The target was the glycine cleavage system H protein from Nannocystis, possibly a single domain of it. The binding site combined a largely hydrophobic stretch of strand and loop with an acidic patch beside it.

Target sequence: MPGYSMSDYPTDLRYTKDHIWVRVTGARWRVGLTSFFAAQLSDVVFVKLPETGKAFATGDAFGLVESVKTVQDLFMPASGTTVALNEDVCDEPELVNTDPYGDGWFVEITPRDASELNSLMDARAYEAYVKSEE

The starting design, a 78-residue minibinder: SNEETIEELRKLGLDEQKAEIRKLVLELMEEIGGYRAMIAFYEERGMDYEKLYAEMMNKFELVPMLFALMREAKRALQ

Computed backbone of the complex, before any changes:
Amino acid sequence: MPGYSMSDYPTDLRYTKDHIWVRVTGARWRVGLTSFFAAQLSDVVFVKLPETGKAFATGDAFGLVESVKTVQDLFMPASGTTVALNEDVCDEPELVNTDPYGDGWFVEITPRDASELNSLMDARAYEAYVKSEE
Amino acid sequence: SNEETIEELRKLGLDEQKAEIRKLVLELMEEIGGYRAMIAFYEERGMDYEKLYAEMMNKFELVPMLFALMREAKRALQ
């Protein structure tokens, strides 16, 4: 077993096929875009996020990002209600590219059913998924 | 010019700069969306969209300049 994995994807996160990561922090799930997908978008110039207190179903578009290349919807990784939004990323969109797993997060939600986490990929599964799509 | 727009914004107080930048970014992104739609319409019909693309790119150029000014204003308020 490798104790010194050089994974590009943090192992404490869960991932979706829409390239969204989830970090569980107590009762809240933090949501952001993976480094892989941020690189594919190139420089992000605009981020639009929902208000807090809004309920979304799994797979709903909750916001969007824009780059020169494209406009990309952001898809909710699980059913839940927004309880925080990252105003800093709206004022500094390049954080999506420069710090995708840190300051580049989008929203936090309170999930409706925490067991939905079990449907998400771990880092190893996500890495395999990304490679299969190349 | 985009540089003139930035210099006019710098004359405002820092809180007012931030508010005006947010407003202008929203307006620019709406305009850019209009250009994207018009370019797609022209492209589908084999029409020349070079001028529209250049106009859109000029607006895209201003967006990161506005966010650079936003970061500058936020740091000055710390």

The binder's second and third helices lay across the target's Val45, Phe46, Glu66, Ser67, Val68 and Val71, and reached its Pro93 and the acidic Asp88, Asp91, Glu92 and Glu94. None of these binders was made or tested, so all structures and outcomes are predictions. Each variant was built on the best design so far, called the working design, and compared with it.

The first variant put histidine in place of the binder's Arg22 and tyrosine in place of Phe67. In a word, the prediction was worse, and by a wide margin. Arg22 had formed a salt bridge with the target's Asp91, while Phe67 had rested against Asp91 and Pro93. Histidine is shorter than arginine and usually uncharged, so it probably could not keep that bridge. The variant had no reliable bound structure, however, and neither edit could be singled out.

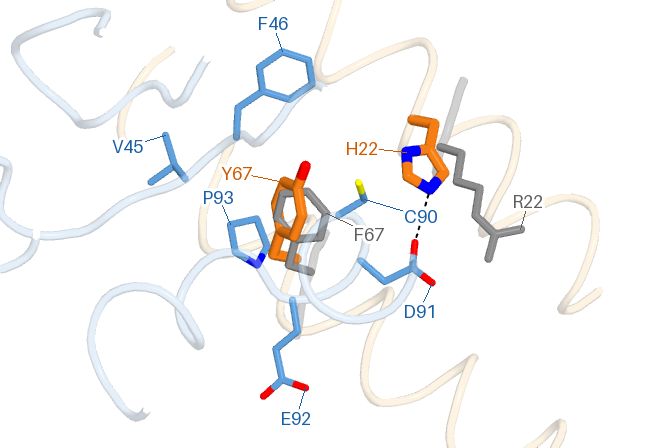
Histidine in place of Arg22 and tyrosine in place of Phe67 near the target's Asp91 and Pro93, with old side chains gray, new ones orange and target residues blue. Here and below, any dashes link polar atoms that lie close in one sampled model; the text follows the consensus of the predictions, so the two can differ.

Methionine in place of Phe67, on its own, drew the verdict of a large predicted loss. The phenylalanine's contacts with the target's Asp91 and Pro93 gave way to an uncertain binding arrangement. A flexible hydrophobic chain was apparently no substitute for the ring in this design.

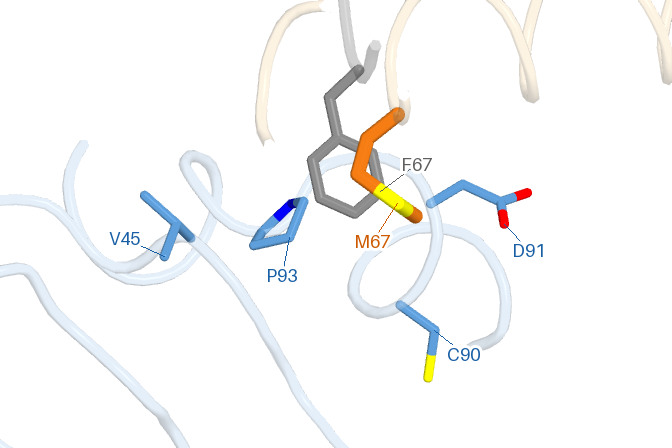
Methionine in place of Phe67, by the target's Val45, Asp91 and Pro93.

Lysine in place of both Arg22 and Arg36 likely made a far poorer binder. Besides Arg22's bridge to Asp91, this disturbed Arg36, which had paired with the target's Glu66, hydrogen-bonded to the backbone of Ser67 and leaned on Val71. Lysine keeps the charge but lacks arginine's flat, many-pronged hydrogen-bonding group. That may have mattered at either position, but the complex could not be modelled with confidence.

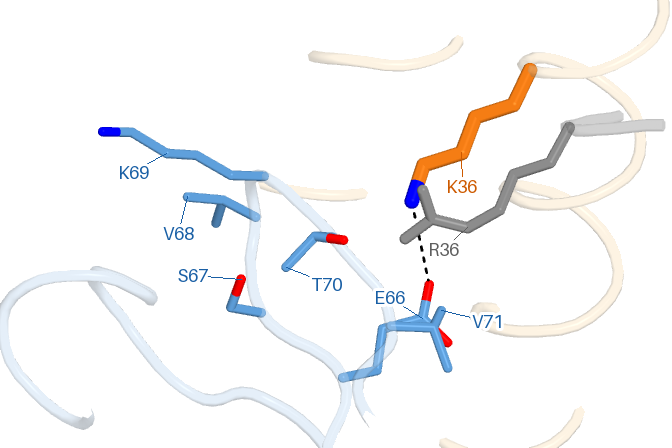
Lysine in place of Arg36, beside the target's Glu66, Ser67, Val68 and Val71.

Leucine in place of Phe67 with methionine in place of Lys74 could be summed up as much worse in the prediction. Lys74 had formed salt bridges with the target's Asp88 and Asp91, which uncharged methionine cannot do, and leucine removed the ring next to Pro93. No dependable placement emerged to show which mattered more.

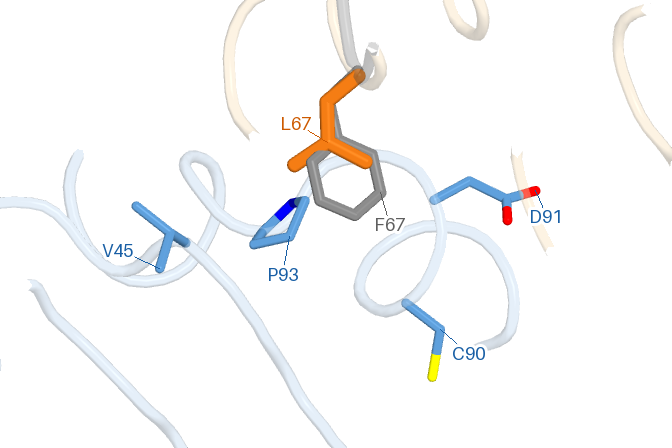
Leucine in place of Phe67 near the target's Asp91 and Pro93, with the variant laid onto the earlier design's pose.

For arginine in place of Gln17 and glutamate in place of Leu26, the computed verdict was a gain. Position 17 had no lasting contact with the target before or after. Leu26 had lain against the target's Phe46, whereas the glutamate found no steady partner, and the binder's Phe60 also slipped off Val45. The contacts did not explain the improvement. Both edits entered the working design.

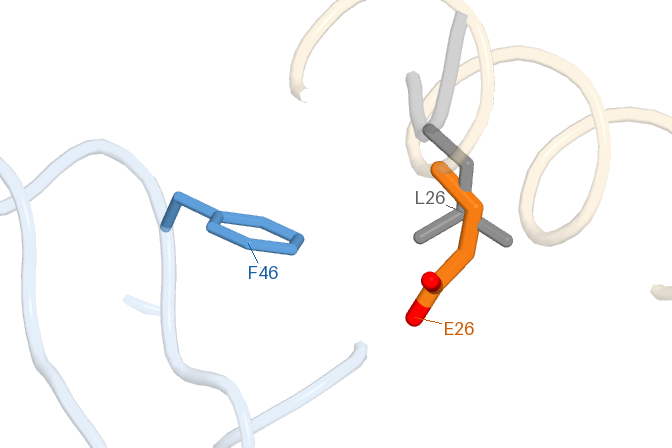
Glutamate in place of Leu26, next to the target's Phe46.

With methionine in place of Arg36, the binder was expected to fall far below the working design. The arginine had been bridging to the target's Glu66, bonding to the backbone of Ser67 and Val68, and touching Val71. Methionine could offer only the nonpolar part of this, which may be why no convincing complex was found.

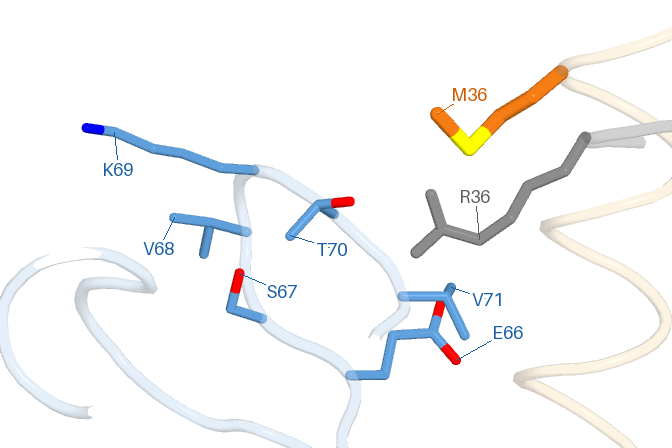
Methionine in place of Arg36, among the target's Glu66, Ser67, Val68 and Val71.

The one-word forecast for glutamate in place of Asp15 and lysine in place of Arg71 was better. Neither residue at position 15 engaged the target steadily. Lys71, on the third helix, did what the arginine had done, lying along the target's Glu92 and pairing with Glu94. Both edits preserved charge, and the unchanged contacts gave no reason to credit either. They were carried forward together.

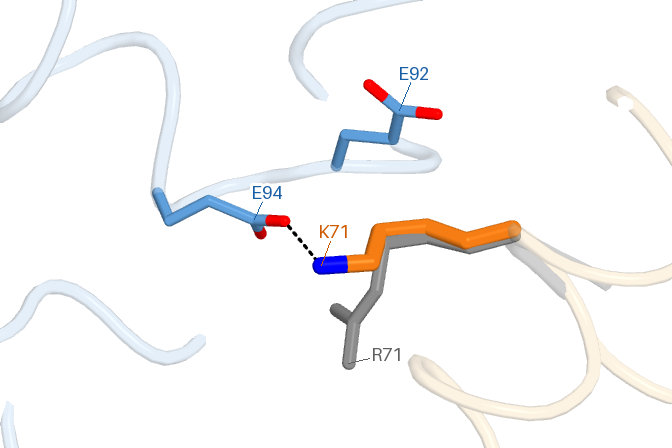
Lysine in place of Arg71, facing the target's Glu92 and Glu94.

Methionine in place of Pro64 came out as a predicted gain. The proline had made no consistent contact, while the methionine just grazed the target's Val45, and the binder's Phe60 settled back against that valine. Proline within a helix cannot donate a backbone hydrogen bond, so removing it may have steadied the third helix as well as adding hydrophobic cover. Met64 joined the working design.

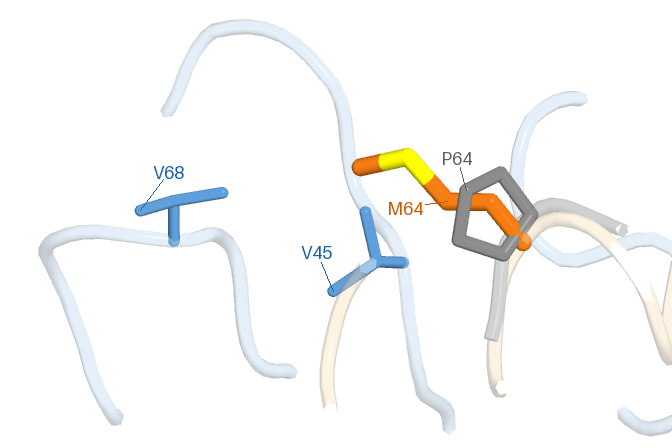
Methionine in place of Pro64, near the target's Val45 and Val68.

Isoleucine in place of both Met29 and Phe60 likely gave a poorer binder. Ile29 kept the target's Phe46 but no longer reached Glu66, and Ile60 kept Val68 but not Val45. The binder's Met57 and Arg36 lost their hold on Val68, although Arg36 picked up Thr70 and Val63 picked up Val45. These shorter, branched side chains seemed to span the surface less well, and the pair was set aside.

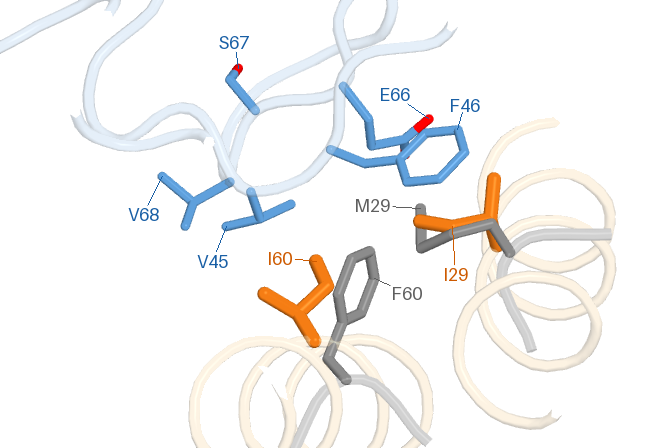
Isoleucine in place of Met29 and Phe60, against the target's Val45, Phe46, Glu66 and Val68.

Asparagine in place of Phe67 was, in a word, better by prediction. It gave up the ring's contact with the target's Asp91, stayed against Pro93 and formed a hydrogen bond to the backbone of Val45. The binder's Phe60 gained contact with Ser67, and Val63 with Val45. A compact amide probably satisfied the strand's backbone while letting its neighbors close in, a bond that methionine and leucine side chains could not make. Asn67 was kept.

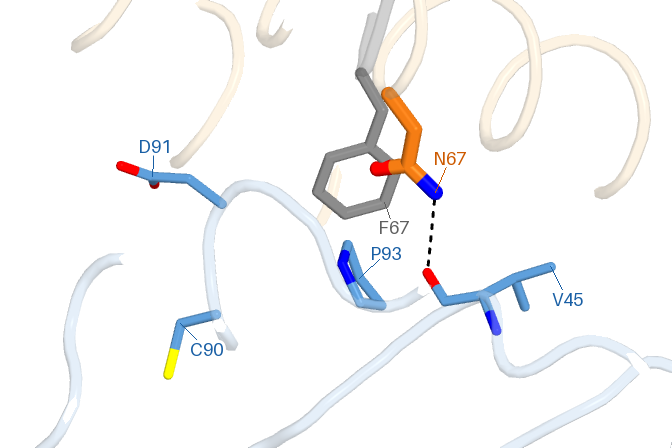
Asparagine in place of Phe67, by the target's Val45, Asp91 and Pro93.

Serine in place of Phe60 and tyrosine in place of Asn67 were judged a heavy predicted loss. Tyr67 still bonded to the backbone of the target's Val45 and touched Val45, Asp91 and Pro93. Ser60, however, held none of the ring's contacts with Val45, Ser67 and Val68, and the binder's Arg36, Met57 and Val63 lost packing too. Stripping the hydrophobic patch was a plausible cause, though the tyrosine's bulk may have contributed.

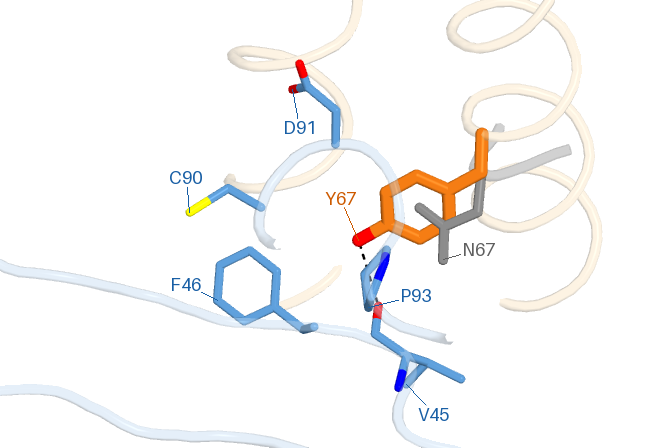
Tyrosine in place of Asn67, near the target's Val45, Asp91 and Pro93.

Tyrosine in place of Met29 left the binder likely on par with the working design. The ring stayed on the target's Phe46 and exchanged Glu66 for Lys48. The binder's Ile32 and Val63 also reached Phe46, and the bridge to Glu92 passed from Lys71 to Lys74. These exchanges appeared to balance, and Met29 stayed.

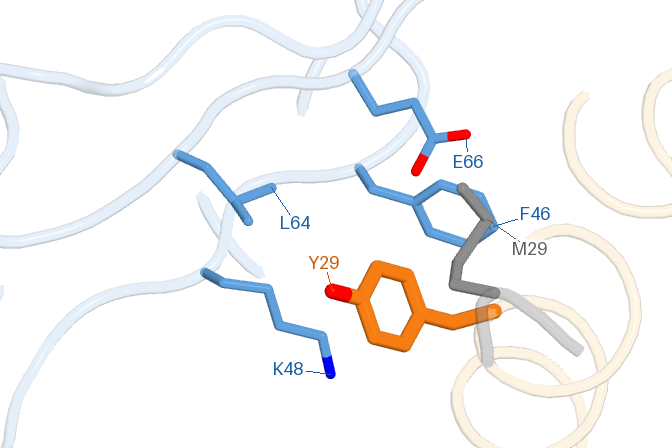
Tyrosine in place of Met29, beside the target's Phe46, Lys48 and Glu66.

The short summary of tryptophan in place of Val63 was far worse, as modelled. Like the valine, it touched the target's Val45, and it added a hydrogen bond to that residue's backbone. But the binder's Asn67 lost its own bond there, Met64 left Val45 and Phe60 left Ser67. The large ring seemed to displace well-seated neighbors, at a cost that Lys74's new contacts with Glu92 did not repay.

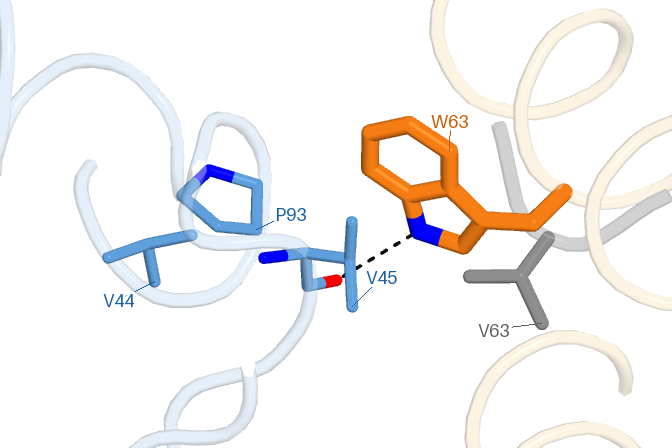
Tryptophan in place of Val63, by the target's Val44, Val45 and Pro93.

On lysine in place of Met29, the computed verdict was a loss. It remained against the target's Phe46 and turned the packing on Glu66 into a salt bridge, while the surrounding contacts shifted just as they had with tyrosine. The extra bridge thus brought no net benefit, perhaps because a charge pulled partly out of water suited this spot less well than an uncharged side chain.

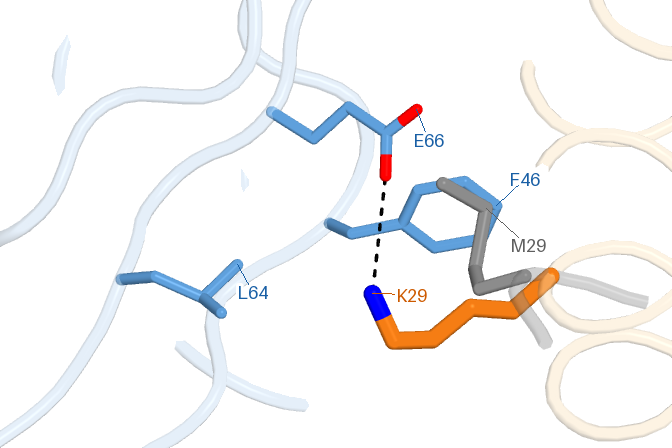
Lysine in place of Met29, near the target's Phe46 and Glu66.

Alanine in place of Val25 with serine in place of Asn67 was expected to bind far more weakly. Ala25 only brushed the target's Phe46, where the valine had sat firmly. The binder's new serine bonded to Glu94 and abandoned both the Val45 backbone and Pro93, while Lys71 lost its bridge to Glu92. Either shortened side chain could have been responsible.

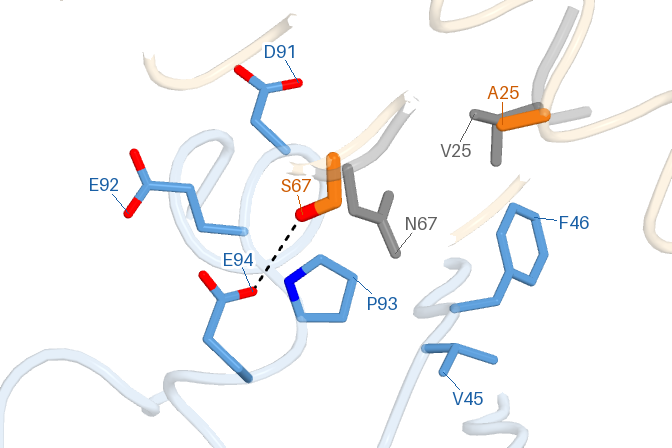
Alanine in place of Val25 and serine in place of Asn67, with the target's Val45, Phe46, Pro93 and Glu94.

Glutamate in place of Arg36 and arginine in place of Lys74 were, in a word, neutral in the prediction. Glu36 lost all the arginine's interactions and put a negative charge near the target's Glu66. Arg74 kept the bridges to Asp88 and Asp91 and added Glu92. The binder's Lys71 lost its Glu92 bridge but lay closer against Glu94, and Phe60 left Ser67. Arg74 may have offset a loss at position 36, but the contacts did not fully explain why this pair fared so much better than methionine there. The working design stood.

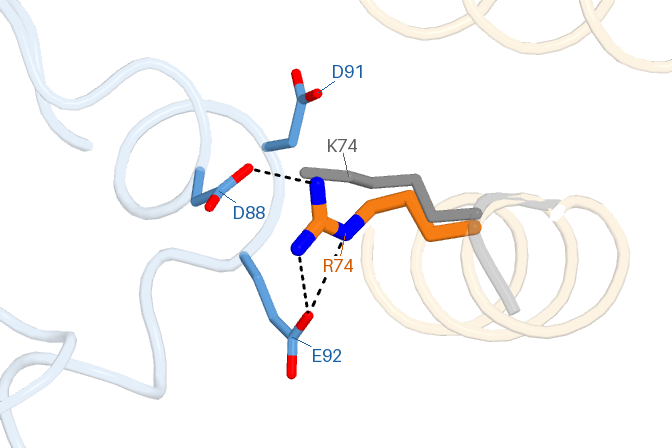
Arginine in place of Lys74, facing the target's Asp88, Asp91 and Glu92.

The best design overall carried Glu15, Arg17, Glu26, Met64, Asn67 and Lys71, and was predicted to be far better than the start.

Final sequence: SNEETIEELRKLGLEERKAEIRKLVEELMEEIGGYRAMIAFYEERGMDYEKLYAEMMNKFELVMMLNALMKEAKRALQ

Its interface was modelled with confidence. Here the binder's Glu26 touched the target's Phe46 and paired with Lys48, contacts not seen when it was introduced, and the binder's Arg75 bridged to Glu92.

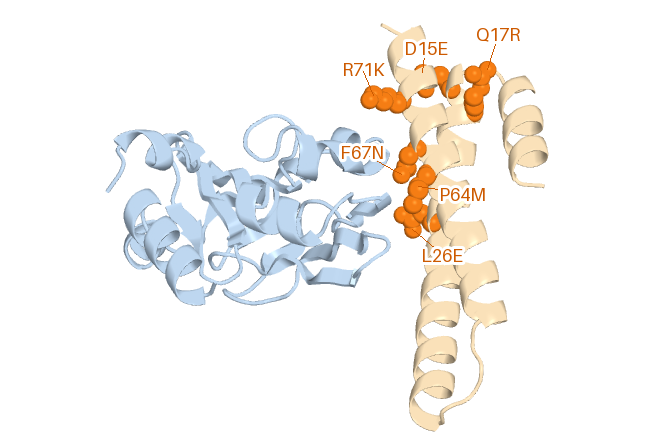
The final complex, with the target pale blue, the binder pale orange and side chains that differ from the start as orange spheres.

The predictions favored a binder that covered the target's Val45, Phe46 and Val68 with well-fitted hydrophobic side chains: Val25, Met57, Phe60, a small valine at 63, methionine rather than proline at 64, and methionine or tyrosine at 29. At binder position 67 they favored asparagine, bonded to the Val45 backbone. Around this center they favored positive charges at 22, 71, 74 and 75 facing the acidic patch, and arginine at 36 by Glu66, although that arginine could be lost without net cost when Arg74 came with the edit. The clearest things to avoid were tryptophan at 63, lysine at 29, and methionine at 36 or 67. Shrinking Val25 or Phe60 also looked risky, though both were tried only in pairs. Across these predictions, a new hydrogen bond or salt bridge was no guarantee of improvement, especially when it displaced its neighbors' contacts.